# Side-chain edits in a nanobody against a GIY-YIG domain-containing protein

The target is a GIY-YIG domain-containing protein.

Target sequence: MPTKRPGRYWAYLLQCADGTYYAGSTNDVAGRIRLHNAGRGAKYVRGRAPASLVYMKRYHSCSTAMAAEWRLKRLTRREKMRLALAYKRVKHGAPLHY

Starting nanobody, numbered sequentially rather than by an antibody scheme: QVQLQESGGGLVQPGGSLRLSCAASGRISRIDLMSWFRQAPGKEREFVAVALKILGDTFYADSVQGRFTVSRDDAKNTVYLQMNSLKPEDTAVYYCAISLGDSDSLDYDYWGQGTQVTVSA

Computed backbone of the complex, before any changes:
């Protein structure tokens, strides 16, 4: 049954099983992660499952989420790791909105 | 060896605005997270907002999204919280907290003493 999604989009970062990072954008983070881990998502993640969510941020439009994804992809591996650690500290202090 | 001092709290009417400041002093080379928390009487302390060093990212609790703006001035080691459209449910003691990011600990490294914000008619 098709469901029209409201204008909520996300840029996100996964840490793959080999410790590498994958950046993406989506309107359904939980569903996208399930597809990645079932081998039905991005080629990069298929050989590196399971992958876990380590950062996400919400945007009101697809274009701003995609721009944020491009910013994430330009980060070095070390910068992605530091971002993931900072995000964990934020979650540890209190739940964030999804 | 690091001390945090919040300021800018007070009494305001609903719909009003306040700006909180929190200055960090002591031996500090880098601050990874600069955050605000609040605690109302009889309730658990809750996250309000955070300013990250990397990418200049900010995150907000749902209850304040769109009304509050967090910012930081790294030259002064100071974090600000601009609070607009204040509501009675925003009444709390507001605390700043920082993480230096020099370890893998999930805890914040230092906490301020708090500043009272009261929103009432």
């Amino acid at each position: 049954m098709p469901t029209k999604r409201p204008g909520r989009y996300w840029a996100y970062l996964l840490q793959c099983a080999d410790g590498t990072y994958y950046a993406g954008s989506t309107n359904d983070v939980a569903g996208r992660i399930r597809l990645h881990n079932a081998g039905r998502g991005a080629k990069y993640v298929r050989g590196r499952a399971p992958a876990s969510l380590v950062y996400m941020k919400r945007y009101h439009s697809c274009s701003t989420a995609m721009a944020a994804e491009w910013r994430l992809k330009r980060l070095t591996r070390r910068e992605k790791m530091r971002l993931a650690l900072a995000y964990k500290r934020v979650k540890h202090g209190a739940p964030l909105h999804y | 060896q690091v001390q945090l001092q919040e300021s800018g709290g007070g009494l305001v009417q609903p719909g009003g605005s306040l700006r909180l400041s929190c200055a960090a002093s002591g031996r500090i080379s880098r601050i990874d997270l600069m955050s605000w928390f609040r605690q109302a009487p009889g309730k658990e302390r809750e996250f309000v907002a955070v300013a990250l060093k990397i990418l200049g990212d900010t995150f907000y609790a749902d209850s304040v999204q769109g009304r509050f703006t967090v910012s930081r001035d790294d030259a002064k080691n100071t974090v600000y919280l601009q609070m607009n459209s204040l509501k009675p449910e925003d009444t709390a003691v507001y605390y700043c907290a920082i993480s230096l990011g020099d370890s893998d600990s999930l805890d914040y490294d230092y906490w301020g003493q708090g500043t009272q914000v009261t929103v009432s008619a």

All structures and binding outcomes described here are computed predictions, not measurements.

Mutant 1. The edit L55D, in CDR2, is computed to be unfavorable against the starting design, which is the first baseline. Binder L55 rests against target L75, and with aspartate there the nanobody cannot be placed reliably. The likely cost is that a charged group, which prefers water, replaces one half of a hydrophobic pairing. Leucine stays.

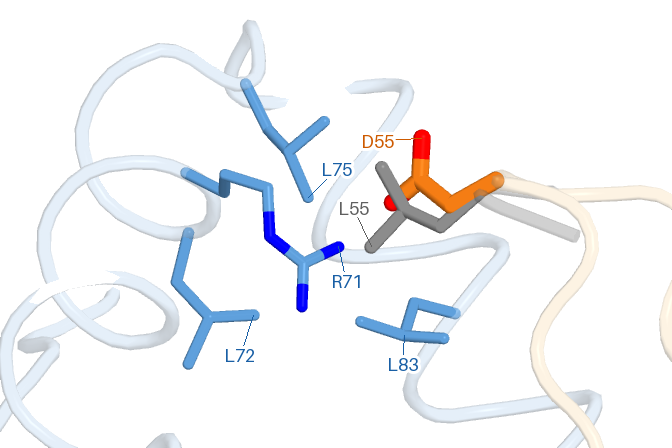
L55D laid onto the earlier pose, with the old side chain in gray, the new one in orange, and target R71, L72, L75 and L83 in blue. The close-ups each come from a single predicted structure, whose polar contacts are dashed; the description keeps to bonds found in a majority of the models.

Mutant 2. For S103E with S105L, both in CDR3, the predicted effect is negative. Neither serine has a consistent partner on the target, and the mutant has no dependable pose, so the contacts do not explain the loss. Either larger side chain could be responsible, and both edits are dropped.

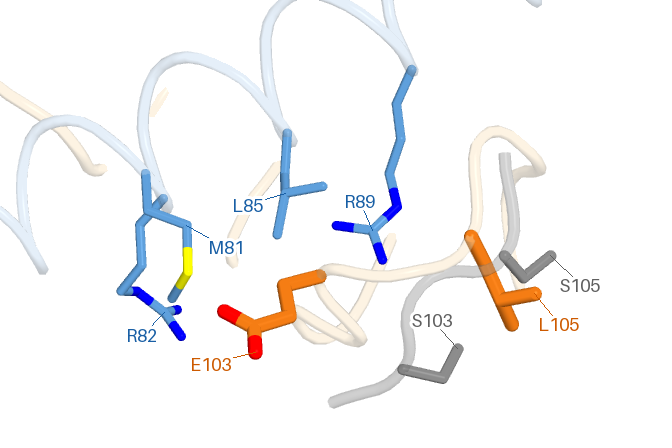
S103E and S105L overlaid on the earlier pose, with target M81, R82, L85 and R89.

Mutant 3. F59S, in CDR2, has a negative predicted effect. The binder's phenylalanine lies against two target tyrosines, Y55 and Y87. Small, polar serine probably cannot replace the broad nonpolar face that the ring offers them, and no clear binding mode emerges. The baseline keeps F59.

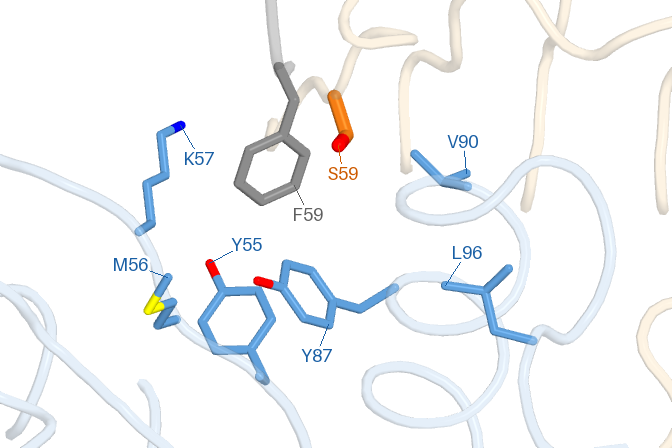
F59S with target Y55, M56, K57, Y87, V90 and L96.

Mutant 4. Together, the CDR3 edits S99Y and G101S are computed to be unfavorable. In the baseline, S99 makes no lasting contact and G101 only grazes target R82; the mutant's placement is uncertain. Tyrosine may crowd the site, or the loop may need glycine's backbone freedom, but the two effects cannot be separated. Neither edit is kept.

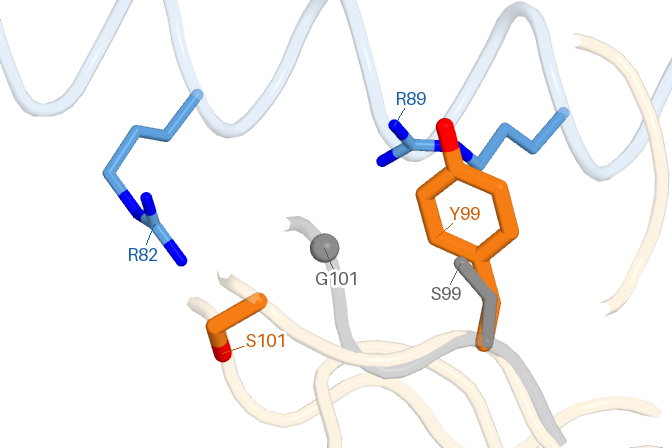
S99Y and G101S overlaid on the earlier pose, with target R82 and R89.

Mutant 5. The predicted effect of R30T, in CDR1, is neutral. Neither arginine nor threonine engages the target consistently. Elsewhere, the backbone of binder L100 gains a hydrogen bond to target R82, and binder D107 gains a salt bridge with target R89. New contacts in a model need not add up to a better design, and the baseline is unchanged.

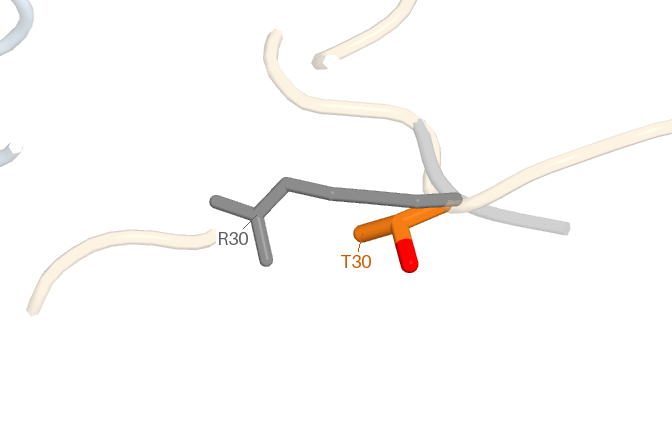
R30T with the old binder laid onto the new pose and no target residue near enough to draw.

Mutant 6. Combining D102R and L106I in CDR3 is computed to be favorable. Binder L106 only brushes target R89, whereas I106 packs against target L85 and forms a backbone hydrogen bond with R89. Position 102 goes from no regular contact to a light touch on target R78, and binder D104 now meets target M81. Isoleucine, branched close to the backbone, may fit this helix better, although neither edit is tested alone. Both enter the new baseline.

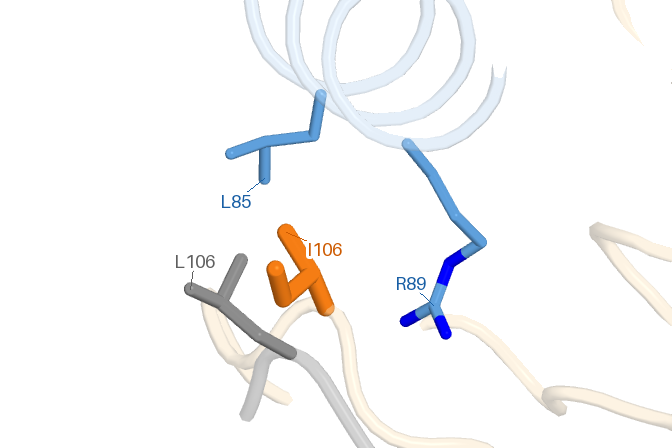
L106I with target L85 and R89, the old binder laid onto the new pose.

Mutant 7. With I54D and F59I, both in CDR2, the predicted effect is strongly negative. In the baseline, I54 sits against target L75, E79 and R82, while F59 covers target Y55, Y87 and V90. The mutant gives no trustworthy pose. Aspartate plausibly suffers next to a leucine and a like-charged glutamate, and isoleucine lacks the flat ring that meets the tyrosines. Either edit could dominate, and both are discarded.

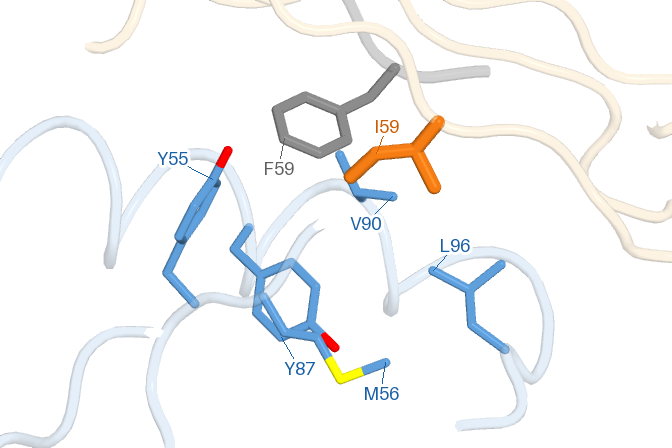
F59I with target Y55, M56, Y87, V90 and L96.

Mutant 8. L52M in CDR2 and D104T in CDR3 are computed to be neutral as a pair. Binder L52 contacts target L83 and A86; methionine retains only A86, which binder L33 now also touches. T104 keeps the packing against target M81 but gives up aspartate's salt bridge with target R78. These losses may be minor or may be offset. The baseline stands.

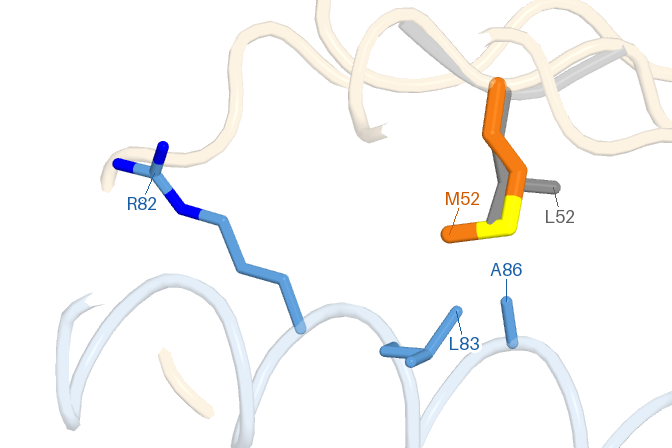
L52M with target R82, L83 and A86.

Mutant 9. Introducing L55W in CDR2 and R102W in CDR3 has a negative predicted effect. Binder L55 lies against target R71 and L75, while W55 keeps R71 and trades L75 for L72. At binder position 102, tryptophan skims target R78 just as arginine does. The shifted packing suggests that the large ring fits position 55 less well, though the paired edit leaves this unproven. Neither is carried forward.

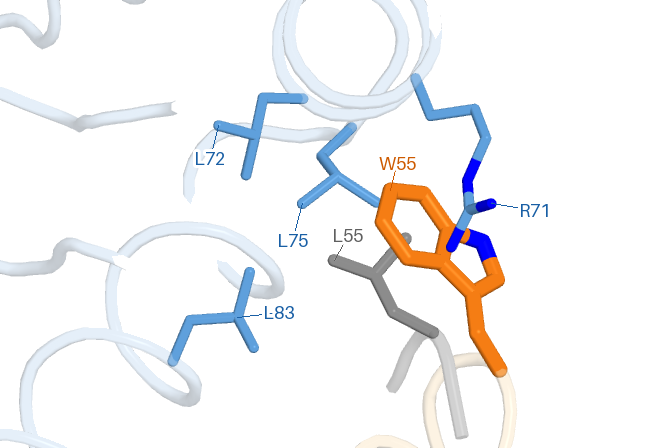
L55W with target R71, L72, L75 and L83.

Mutant 10. The single CDR3 edit S99D is computed to be favorable. Where serine has no steady partner, aspartate forms a salt bridge with target R82, and its short acidic side chain seems well matched to that positive charge. Packing also extends elsewhere: binder framework residue F37 reaches target L96, and binder I106 reaches target A86. D99 joins the baseline.

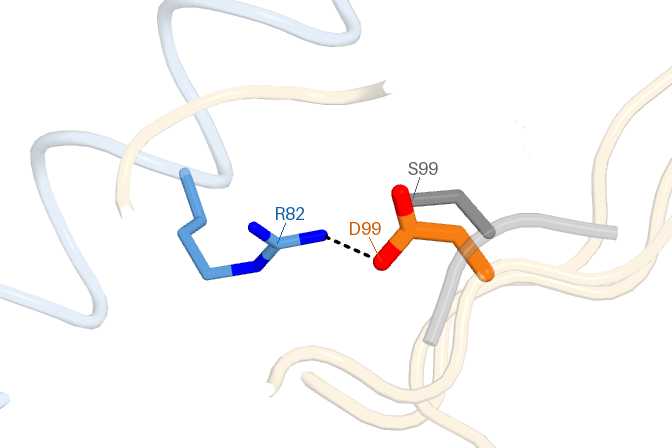
S99D with target R82.

Mutant 11. For I54K, in CDR2, the predicted effect is strongly negative. Binder I54 nestles against target L75 and E79, and the lysine mutant has no well-defined placement. Lysine might look like a partner for E79, but a nearby opposite charge does not guarantee a useful salt bridge. The site appears to need compact nonpolar bulk, and isoleucine remains.

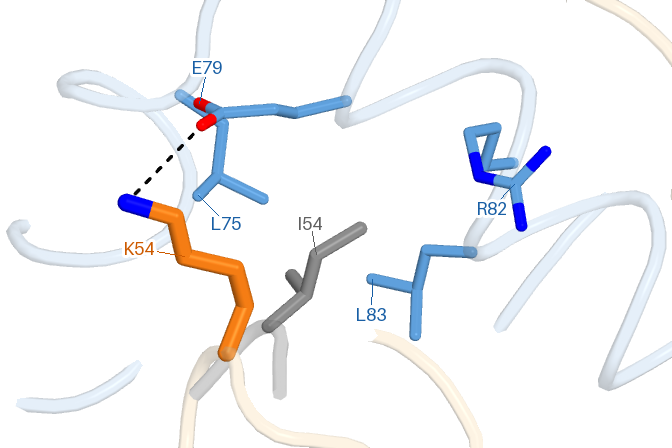
I54K with target L75, E79, R82 and L83.

Mutant 12. L55F in CDR2, paired with S103W in CDR3, is computed to be highly unfavorable. In the baseline, L55 contacts target R71 and L75, and S103 now makes backbone hydrogen bonds to target R78 and R82. The mutant cannot be positioned with confidence. Phenylalanine may fit poorly in leucine's space, or tryptophan may push the loop away from the arginines, since even backbone contacts need room for the side chain. Both edits are rejected.

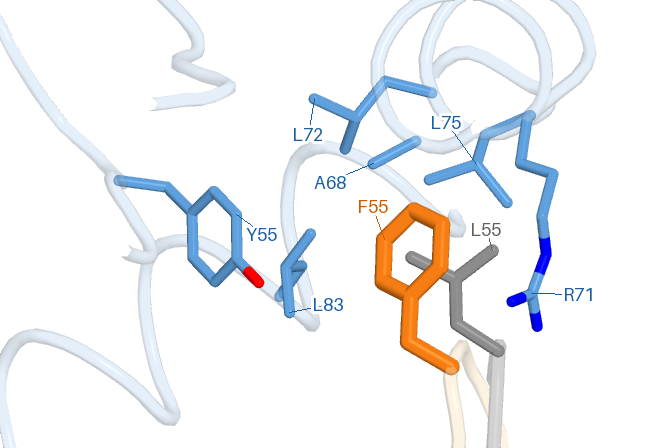
L55F with target Y55, A68, R71, L72, L75 and L83.

Mutant 13. D32E in CDR1 and D107V in CDR3 have a neutral predicted effect. Binder D32 forms a salt bridge with target R82, while the longer glutamate hardly reaches it, so preserving charge does not always preserve geometry. Neither residue at binder position 107 holds a contact. Perhaps the baseline's D99, also paired with R82, makes the lost bridge tolerable. The baseline does not change.

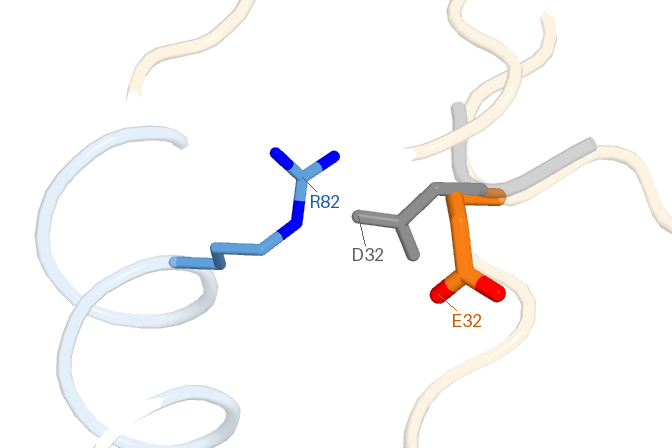
D32E with target R82.

Mutant 14. The predicted effect of D57E in CDR2 with D107R in CDR3 is positive. Binder D57 already packs against and hydrogen-bonds to target Y55, and forms a salt bridge with target K57. Glutamate preserves all of this and also packs along K57, probably thanks to its extra methylene. Binder position 107 goes from no stable contact to a glancing one with target H97. Both edits pass into the baseline.

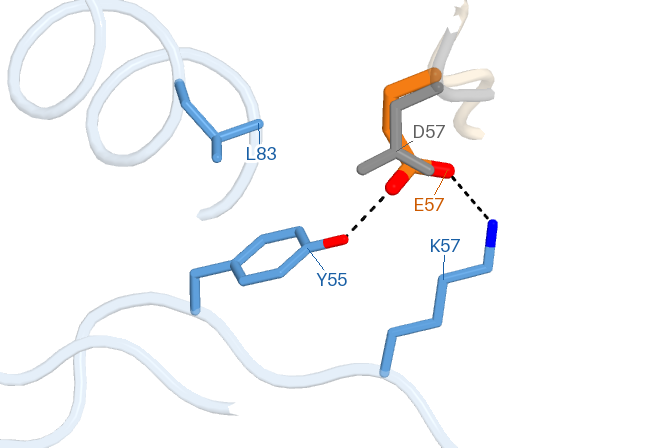
D57E with target Y55, K57 and L83.

Mutant 15. Making L55F in CDR2 together with D99F in CDR3 is computed to be highly unfavorable. Phenylalanine at 99 cannot reproduce aspartate's salt bridge with target R82, and at 55 it replaces the leucine that fits against target R71 and L75. No reliable pose results. Both mutants containing L55F fare badly, but each carries another plausible cause, so its own cost is unknown. The baseline is retained.

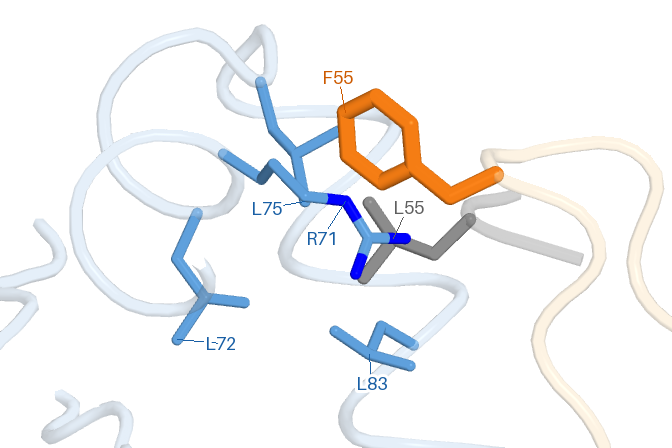
L55F with target R71, L72, L75 and L83.

Mutant 16. The CDR3 reversion R107D is computed to be neutral. Arginine's faint contact with target H97 disappears, and aspartate finds no regular partner. Because reversing this charge matters so little, the gain in mutant 14 most likely comes from D57E. The baseline keeps R107.

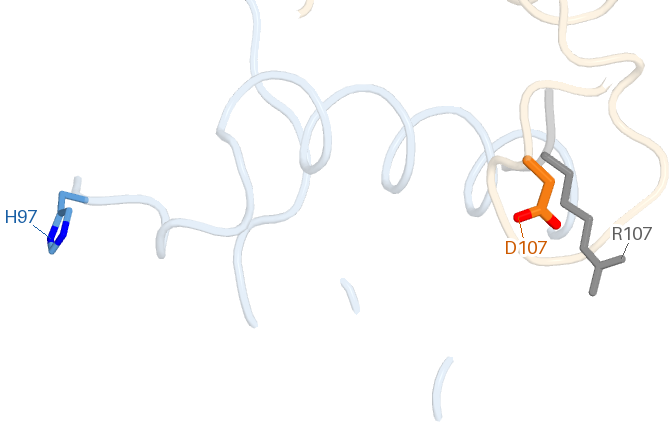
R107D with target H97.

The best design overall is mutant 14, which carries D57E, S99D, D102R, L106I and D107R. It is predicted to be far better than the starting nanobody, with moderate confidence in the modelled interface.

Final sequence: QVQLQESGGGLVQPGGSLRLSCAASGRISRIDLMSWFRQAPGKEREFVAVALKILGETFYADSVQGRFTVSRDDAKNTVYLQMNSLKPEDTAVYYCAIDLGRSDSIRYDYWGQGTQVTVSA

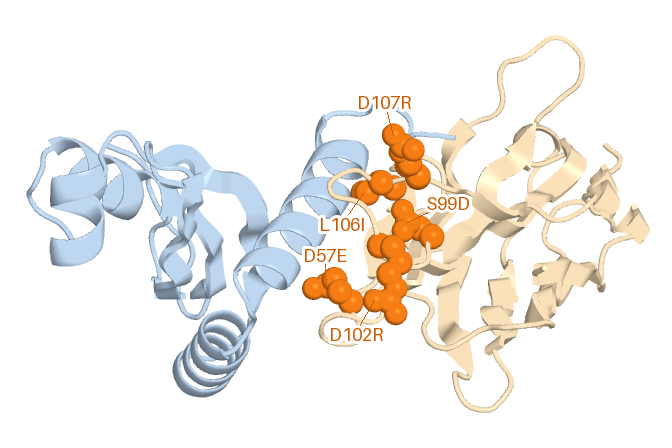
The whole final complex, with the target in pale blue, the binder in pale orange, and side chains that differ from the start as orange spheres.

Against this target, the predictions favor a hydrophobic CDR2 with closely fitted side chains. Binder I54 meets target L75 and E79, binder L55 meets target R71 and L75, and the aromatic ring of binder F59 spans target Y55, A86, Y87 and V90. Binder L52 covers target L83 and A86, with methionine tolerated in one paired mutant. At binder position 57, glutamate appears preferable to aspartate for engaging target Y55 and K57. Binder aromatics F37, F47, Y108 and W111 extend the modelled packing over target V90, L96 and Y98, though no edit tests them.

In CDR3, the predictions favor polar partners for the target's arginines and a branched nonpolar residue beside them. Aspartate at 99 pairs with target R82, while binder G101, S103 and S105 supply backbone hydrogen bonds to the R78 and R82 patch. Binder I106 rests on target L85 and A86. The salt bridges from binder D32 and D104 seem more negotiable, and positions 30 and 107 tolerate the changes tried.

The predictions argue against lysine at binder position 54, aspartate at 55 and serine at 59. With less certainty, because the edits come in pairs, they also discourage aspartate at 54, isoleucine at 59, aromatic rings at 55 or 99, and larger side chains at the small CDR3 positions 101, 103 and 105.